Scientist: A tryptophan lies in the middle of this site on the histone acetyltransferase HPA2, and a 75-residue minibinder is modelled against it.

The target reads: MEYRELKTDNLAEASSLIWIVFSQYVAPGYSQEGIDTFRKFIQPKELKILLEGGRFFISGCFDGEELVGVIAMRDHSHISLLFVNKAYHGRGIAKALFSEALKKCVQKKSEIGEISVNSSPYAVEIYKKLGFEVTGQQTTKDGITFVPMKMMVSL

The starting binder reads: MSREEELREWIAEGGAELFEEMKDSEYFTERAVRIYVDVLARLSEERQRELAERLAGGDPERLALVERLLREAAQ

Predicted complex (target, then binder):
């Protein structure tokens, strides 16, 4: 498995992967409005704007030339996206993606604090295994249902 | 229809909408389409054709790409 930061020419592939995994596991807990909002968010042109804005980075896991997992970080402190192809579950890919992203976040921020995520109800147990803890009740906002979680990062 | 079949249909519908919104050709790439075609290939041949046409958005080159990838997936 190869882990590297995604570039503009990977964004369409990332969008396709994210949509499929989101649809399988996350979308059932969303309203149609929330699903539409998420689909628009992951459009390649929208992701490109976020990357060029400098507060967002995306890393991928590749099996040869095939993209099989993605993580996106905002402000070097918040997980915006974490999706792994179902056929590749159980191989530690989500952990490796997060570990690589965390290294970049720590390098960028001189002050160590916390990494946060607004987890789908489906992913709560995944994030617990990564070291995150629940920080609030499940909430629905603008059709998107999430559970806020955080992980403390020590120096 | 089973829950799994319903989910596959729903994923395929949303995927077609995603690619329809990608009207600029630079994002309609073989690698992106191949990921989605794996979902299409599990549907009936009639549904595959219908969604392939919708995915292509009236672009005959895009339709040819999708149909080729579907044939490859059928092996």
């Amino acid at each position: 498995m190869e882990y590297r930061e995604l570039k503009t020419d990977n964004l369409a592939e990332a969008s396709s992967l994210i949509w499929i995994v989101f649809s399988q596991y996350v979308a059932p807990g969303y309203s149609q409005e929330g699903i539409d909002t998420f689909r628009k968010f992951i459009q390649p042109k929208e992701l490109k704007i976020l990357l060029e804005g400098g507060r967002f980075f995306i890393s991928g896991c590749f099996d040869g030339e095939e993209l099989v997992g993605v993580i996106a970080m905002r402000d070097h402190s918040h997980i915006s996206l974490l999706f792994v192809n179902k056929a590749y579950h159980g191989r530690g890919i989500a952990k490796a993606l997060f570990s690589e992203a965390l290294k970049k976040c720590v390098q960028k921020k001189s002050e160590i604090g916390e990494i946060s995520v607004n987890s789908s109800p489906y992913a709560v147990e995944i994030y617990k295994k990564l070291g995150f803890e629940v920080t609030g009740q499940q909430t629905t906002k603008d059709g998107i249902t999430f559970v806020p979680m955080k992980m403390m990062v020590s120096l | 229809m089973s829950r799994e079949e319903e989910l596959r249909e729903w994923i395929a519908e949303g995927g077609a909408e995603l690619f329809e919104e990608m009207k600029d050709s630079e994002y309609f790439t073989e690698r992106a389409v191949r990921i989605y075609v794996d979902v299409l290939a599990r549907l009936s041949e009639e549904r595959q054709r219908e969604l392939a046409e919708r995915l292509a958005g009236g672009d005959p080159e895009r339709l040819a790409l999708v149909e080729r990838l579907l044939r490859e997936a059928a092996q």

How do they meet?

Colleague: The binder's first two helices, and the loop between them, lie around the target helix carrying Ser16, Trp19 and Ile20. Every structure and every effect on binding here is computed, not measured. Each candidate is a mutated binder, compared with the baseline, the best design so far.

Scientist: What does asparagine in place of Asp38 do?

Colleague: It is predicted to be neutral, so the baseline stays. Neither side chain, on the second helix, keeps contact with the target. Elsewhere, binder Arg31 loses its packing and hydrogen bond with target Glu65, at no apparent cost.

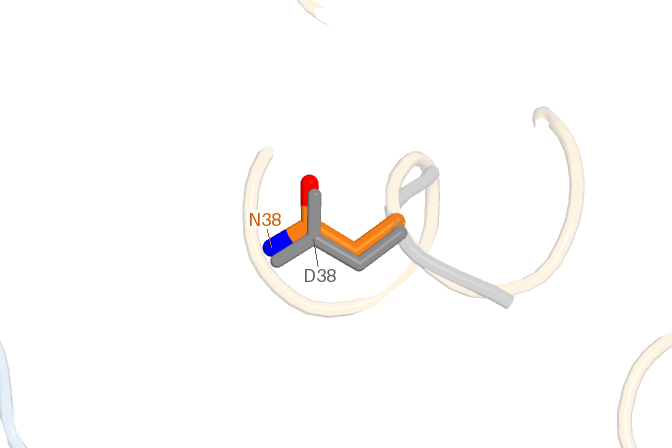
Asparagine (orange) in place of Asp38 (gray), with no target residue, blue in other close-ups, near enough to draw. These views use one predicted model apiece and draw its polar contacts as dashes; the description keeps to bonds found in a majority of the models.

Scientist: And serine in place of Thr29, with glutamine in place of Ile35?

Colleague: Computed binding holds level, and neither is kept. Loop position 29 grazes target Ala12 either way. On the second helix, isoleucine rests against target Glu13 and Ser16, whereas glutamine hydrogen-bonds to the backbone of target Leu17 and Leu67. The polar contacts may simply offset the lost packing.

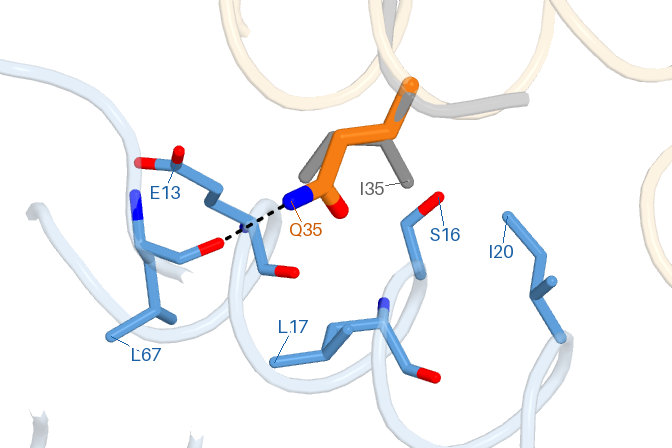
Glutamine in place of Ile35, with target Glu13, Ser16, Leu17 and Leu67.

Scientist: What about valine in place of Ile11?

Colleague: The prediction is neutral, and isoleucine stays. This first-helix residue keeps its backbone hydrogen bond with target Trp19 and its contact with Ser23, but valine, one carbon smaller, no longer reaches target Ile20. Binder Arg31 also moves from target Glu65 to Asp9.

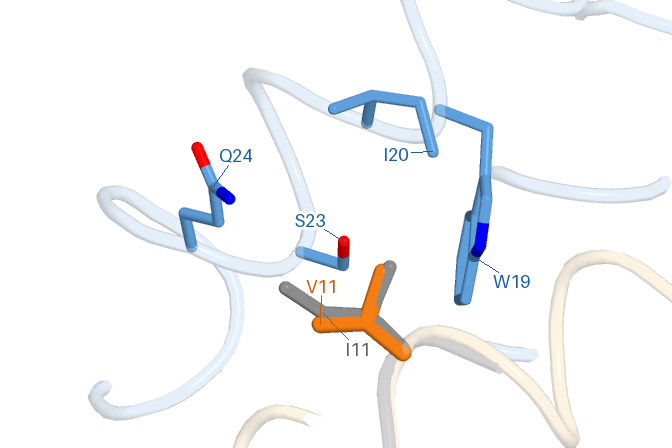
Valine in place of Ile11, with target Trp19, Ile20 and Ser23.

Scientist: Methionine in place of Leu7?

Colleague: Computed binding is about the same, so leucine remains. Both hydrophobic side chains only brush target Ser23 from the first helix, and methionine's flexibility finds no new partner.

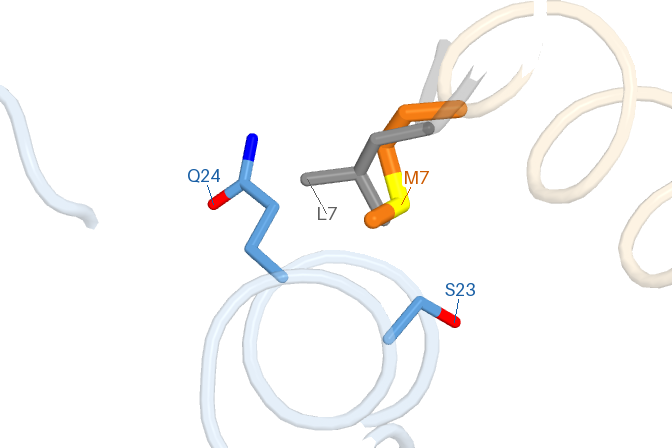
Methionine in place of Leu7, with target Ser23 and Gln24.

Scientist: How does phenylalanine in place of Glu21 fare?

Colleague: It is predicted to be neutral and is not kept. The loop glutamate hydrogen-bonds to target Gln43. The ring still lies against that residue but cannot make the bond, which suggests the bond is dispensable.

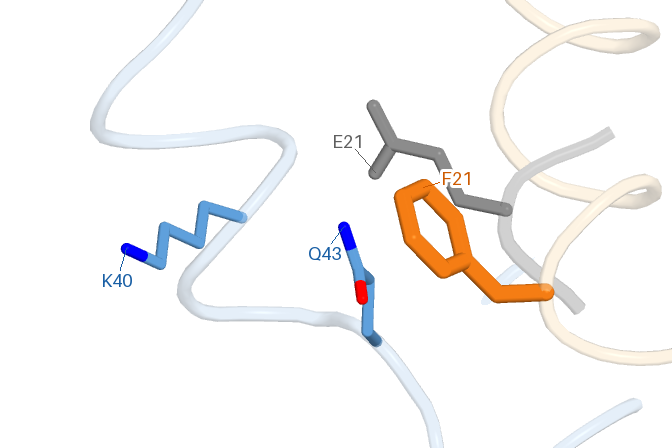
Phenylalanine in place of Glu21, with target Lys40 and Gln43.

Scientist: What of glutamine in place of Ile35, with leucine in place of Tyr36?

Colleague: Computed binding goes up, and this becomes the baseline. Tyrosine only skims target Ile20, while leucine settles against both Ser16 and Ile20. Glutamine trades isoleucine's packing for light contacts around target Leu17 and Leu67. A compact aliphatic residue at 36 plausibly fits the target helix better, but neither mutation appears alone, so the credit belongs to the pair.

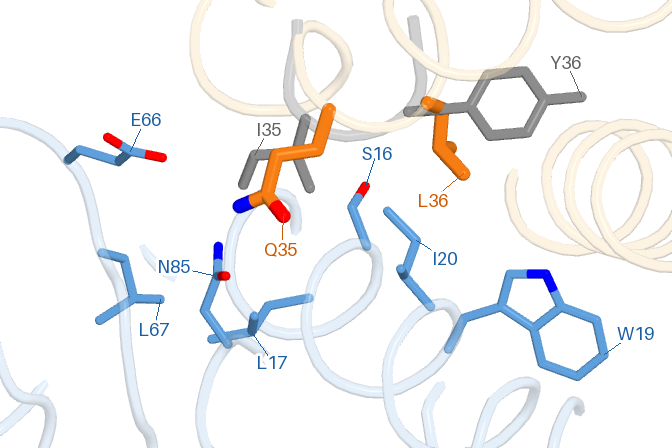
Glutamine in place of Ile35 and leucine in place of Tyr36, with target Ser16, Leu17, Ile20 and Leu67.

Scientist: Lysine in place of Leu7, with arginine in place of Leu36?

Colleague: The pair is predicted to be strongly deleterious and is dropped. In the baseline, Leu7 lies against target Ser23 and Gln24, and Leu36 against target Ser16 and Ile20. The candidate cannot be placed reliably, so its contacts are unknown. Long, charged side chains may suit these uncharged patches poorly.

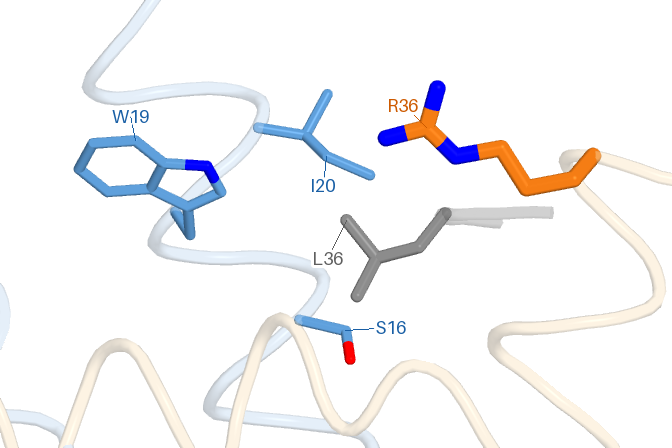
Arginine in place of Leu36, laid onto the earlier pose, with target Ser16, Trp19 and Ile20.

Scientist: And threonine in place of Val39?

Colleague: Computed binding goes down, so valine stays. Neither residue holds a target contact in this background, so the contacts do not explain it. A hydroxyl might disturb the second helix's own packing.

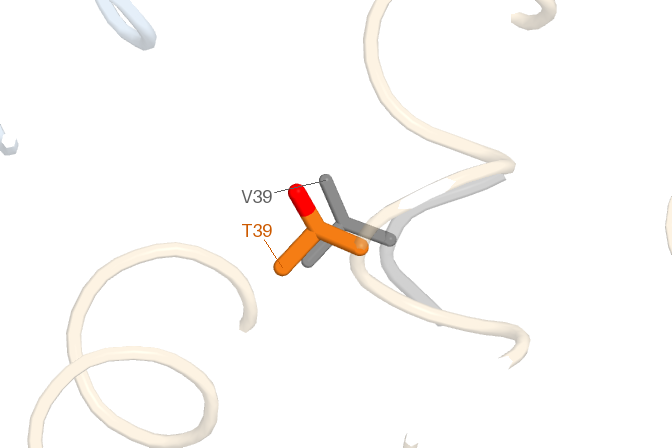
Threonine in place of Val39, with no target residue near enough to draw.

Scientist: What happens with asparagine in place of both Phe19 and Arg31?

Colleague: Computed binding goes down sharply, and the baseline stands. Binder Phe19, on the first helix, covers target Ala12, while Arg31, on the second, forms a salt bridge with target Glu13. Asparagine offers neither a large hydrophobic face nor a charge. Either loss could matter, and the candidate's placement is too uncertain to say more.

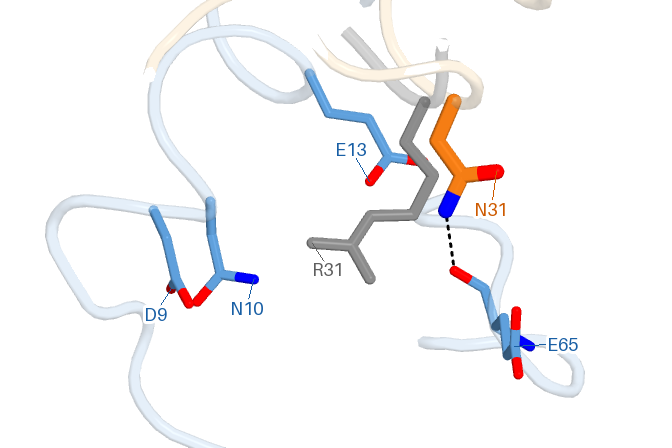
Asparagine in place of Arg31, with target Asp9, Glu13 and Glu65.

Scientist: Arginine in place of Trp10, with leucine in place of Met22?

Colleague: Together they are predicted to be beneficial, and both join the baseline. The contacts do not show why. The first-helix tryptophan lies against target Trp19, Ser23, Ala27 and Ile35, whereas arginine only grazes Trp19 and Ser23. Loop position 22 meets target Pro44 either way, and binder Arg31 loses its salt bridge to target Glu13. An extensive aromatic contact can evidently be expendable.

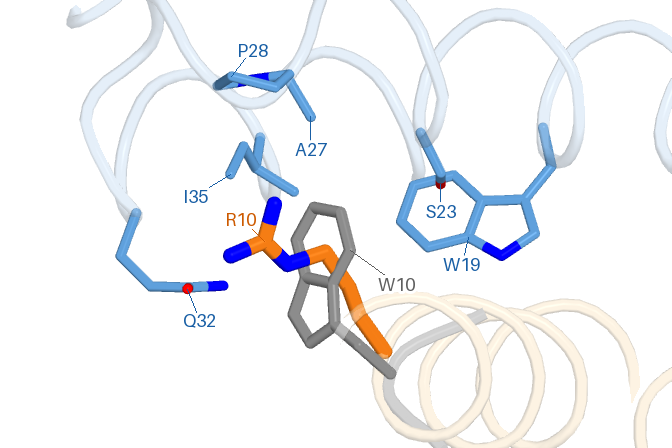
Arginine in place of Trp10, with target Trp19, Ser23, Ala27 and Ile35.

Scientist: How about phenylalanine in place of Leu18, with asparagine in place of Tyr27?

Colleague: That is predicted to be strongly deleterious, and neither is kept. On the first helix, phenylalanine retains leucine's contacts with target Ser15, Ile42 and Gln43 and adds Arg39. In the loop, asparagine keeps target Pro44 but loses Ala12. Binder Leu7, Phe19 and Leu36 also lose contacts, so the larger ring, the altered loop or both may shift how the binder sits.

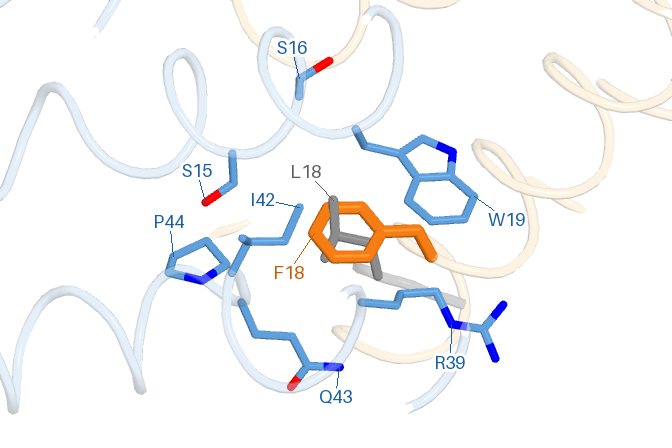
Phenylalanine in place of Leu18, with target Ser15, Trp19, Arg39, Ile42 and Gln43.

Scientist: What does asparagine in place of Asp38 do on this baseline?

Colleague: Now computed binding goes up, and the mutation is carried forward. There is still no lasting target contact to explain it. Removing a negative charge might help indirectly, but only in some backgrounds, since the same mutation is neutral in the starting design.

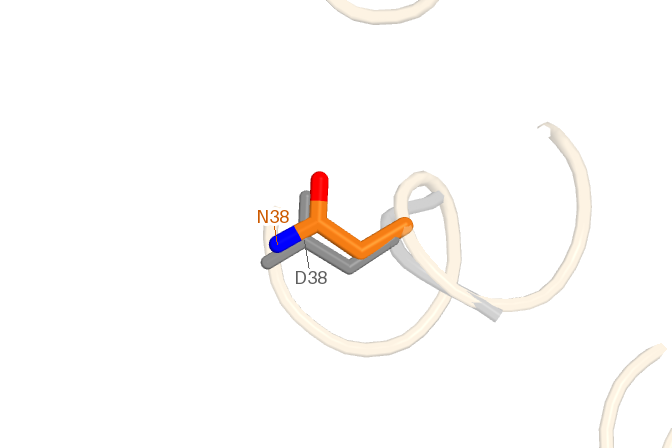
Asparagine in place of Asp38, with no target residue within drawing range.

Scientist: Isoleucine in place of Leu18, with histidine in place of Leu36?

Colleague: Computed binding goes far down, so both leucines stay. Isoleucine keeps target Ser15 and Trp19 and picks up Pro44, but lets go of Arg39, Ile42 and Gln43. Histidine only skims target Ser16 and Ile20. Branching nearer the backbone at 18 and a polar ring at 36 could each spoil the fit.

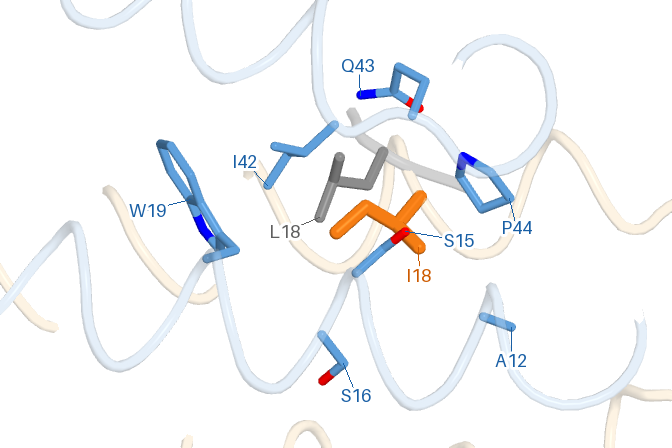
Isoleucine in place of Leu18, with target Ser15, Trp19, Ile42 and Pro44.

Scientist: And leucine in place of Phe19?

Colleague: It is predicted to be neutral, leaving the baseline as it is. Leucine still covers target Ala12 and also reaches Pro44, while binder Tyr27 moves from those residues to target Thr8 and Asp9. A hydrophobic side chain seems sufficient here, with or without a ring.

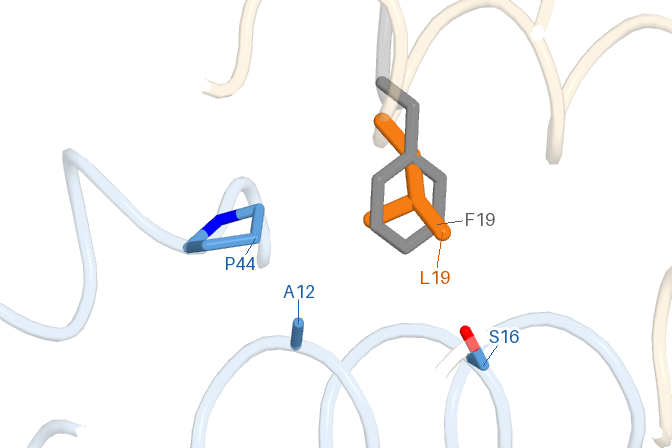
Leucine in place of Phe19, with target Ala12, Ser16 and Pro44.

Scientist: What about phenylalanine in place of Leu36?

Colleague: Computed binding goes down steeply, and leucine is retained. Its close contact with target Ser16 and Ile20 becomes a glancing one, and binder Leu22 loses target Lys45. Since phenylalanine is also hydrophobic, this single mutation points to shape. Tyrosine and histidine make similarly faint contact here.

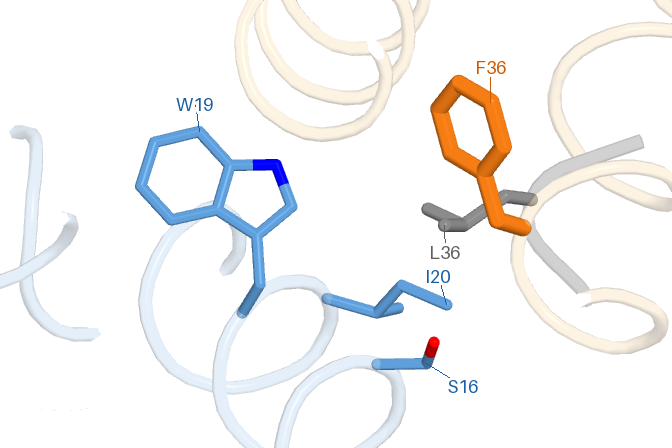
Phenylalanine in place of Leu36, with target Ser16, Trp19 and Ile20.

Scientist: Arginine in place of Gly14?

Colleague: The prediction is strongly deleterious, so glycine stays. It sits on the first helix, just touching target Trp19 and Arg39. Arginine lies against that tryptophan and forms a salt bridge with target Asp36, but binder Leu7 loses target Ser23, and binder Leu22 loses target Lys45. Fitting so much bulk between the helices may cost more than the new contacts return.

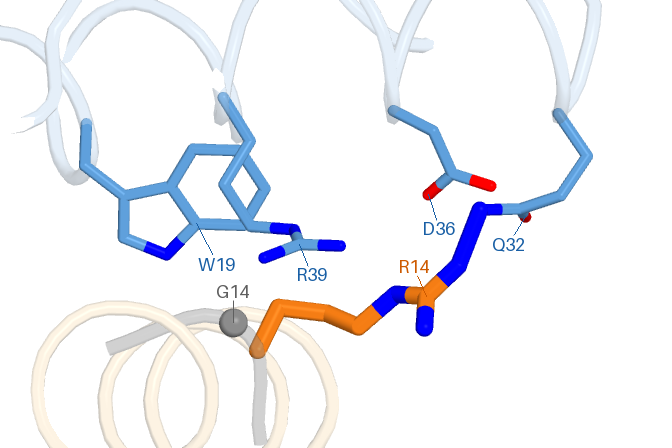
Arginine in place of Gly14, with target Trp19, Asp36 and Arg39.

Scientist: How does methionine in place of Tyr27 fare?

Colleague: It is predicted to be beneficial and enters the baseline. Methionine keeps the contact with target Pro44 and gives up Ala12. Nearby, binder Leu22 leaves target Pro44 and Lys45, while binder Asp24 gains a salt bridge to target Lys48. The slimmer side chain may let the loop settle into a better arrangement.

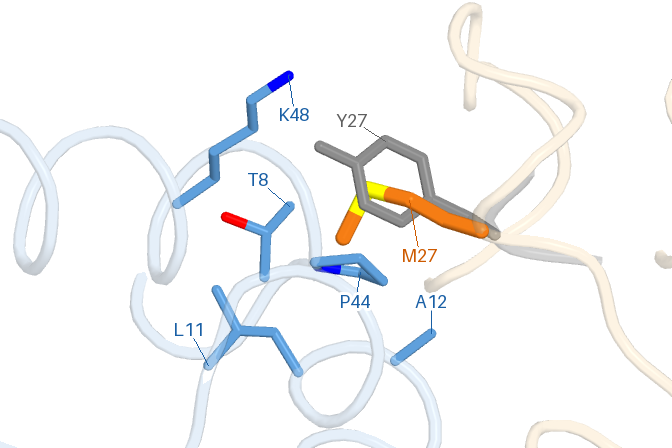
Methionine in place of Tyr27, with target Ala12, Pro44 and Lys48.

Scientist: And valine in place of Ile11 on this baseline?

Colleague: Computed binding goes down sharply, and isoleucine stays. The backbone hydrogen bond with target Trp19 survives, but valine now misses both target Ile20 and Ser23. Binder Arg31 also switches its salt bridge from target Glu65 to Glu13. In the starting design valine still reaches target Ser23, which may be why it is tolerated there.

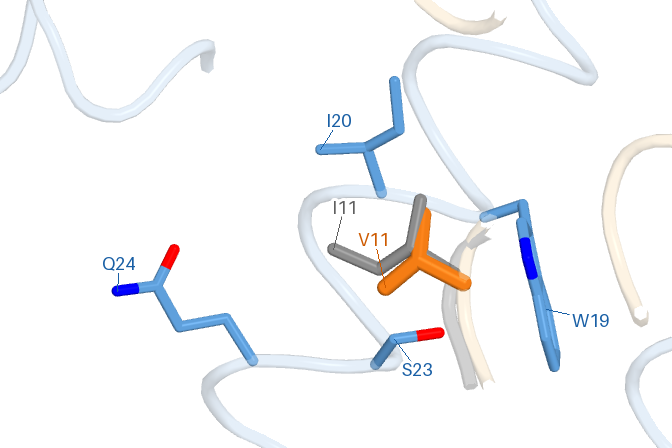
Valine in place of Ile11, with target Trp19, Ile20, Ser23 and Gln24.

Scientist: Which design is best overall?

Colleague: The one that adds Met27 to Arg10, Leu22, Gln35, Leu36 and Asn38. Its computed binding is far above the starting design's, and its interface is predicted with confidence.

Its sequence is: MSREEELRERIAEGGAELFEELKDSEMFTERAVRQLVNVLARLSEERQRELAERLAGGDPERLALVERLLREAAQ

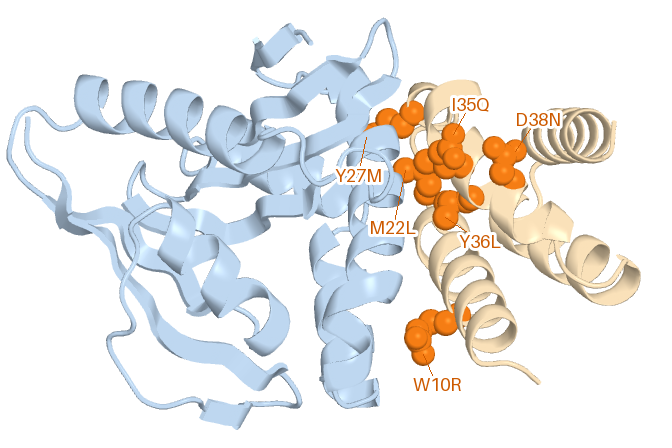
The final complex, with the target pale blue, the binder pale orange and side chains that differ from the start as orange spheres.

Scientist: So what does this target want from a binder?

Colleague: The predictions favor closely fitted aliphatic side chains around the target's Trp19 helix: binder Ile11 against target Ile20 and Ser23, binder Leu18 against target Ser15, Trp19 and Ile42, and binder Leu36 against target Ser16 and Ile20. Binder Leu7 extends that surface, while a hydrophobic residue at 19 and methionine at 27 cover target Pro44. Around them, binder Glu17, Asp24 and Arg31 pair with target Arg39, Lys48 and Glu65 respectively, though no candidate isolates those salt bridges.

They also favor keeping the binder's Gly14 and Val39, with asparagine at 38. They weigh against a ring at 36, arginine's bulk at 14 and shortening Ile11 in the final interface. On evidence from paired mutations only, they also discourage reshaping Leu18, positive charges at 7 and 36, and asparagines at 19 and 31.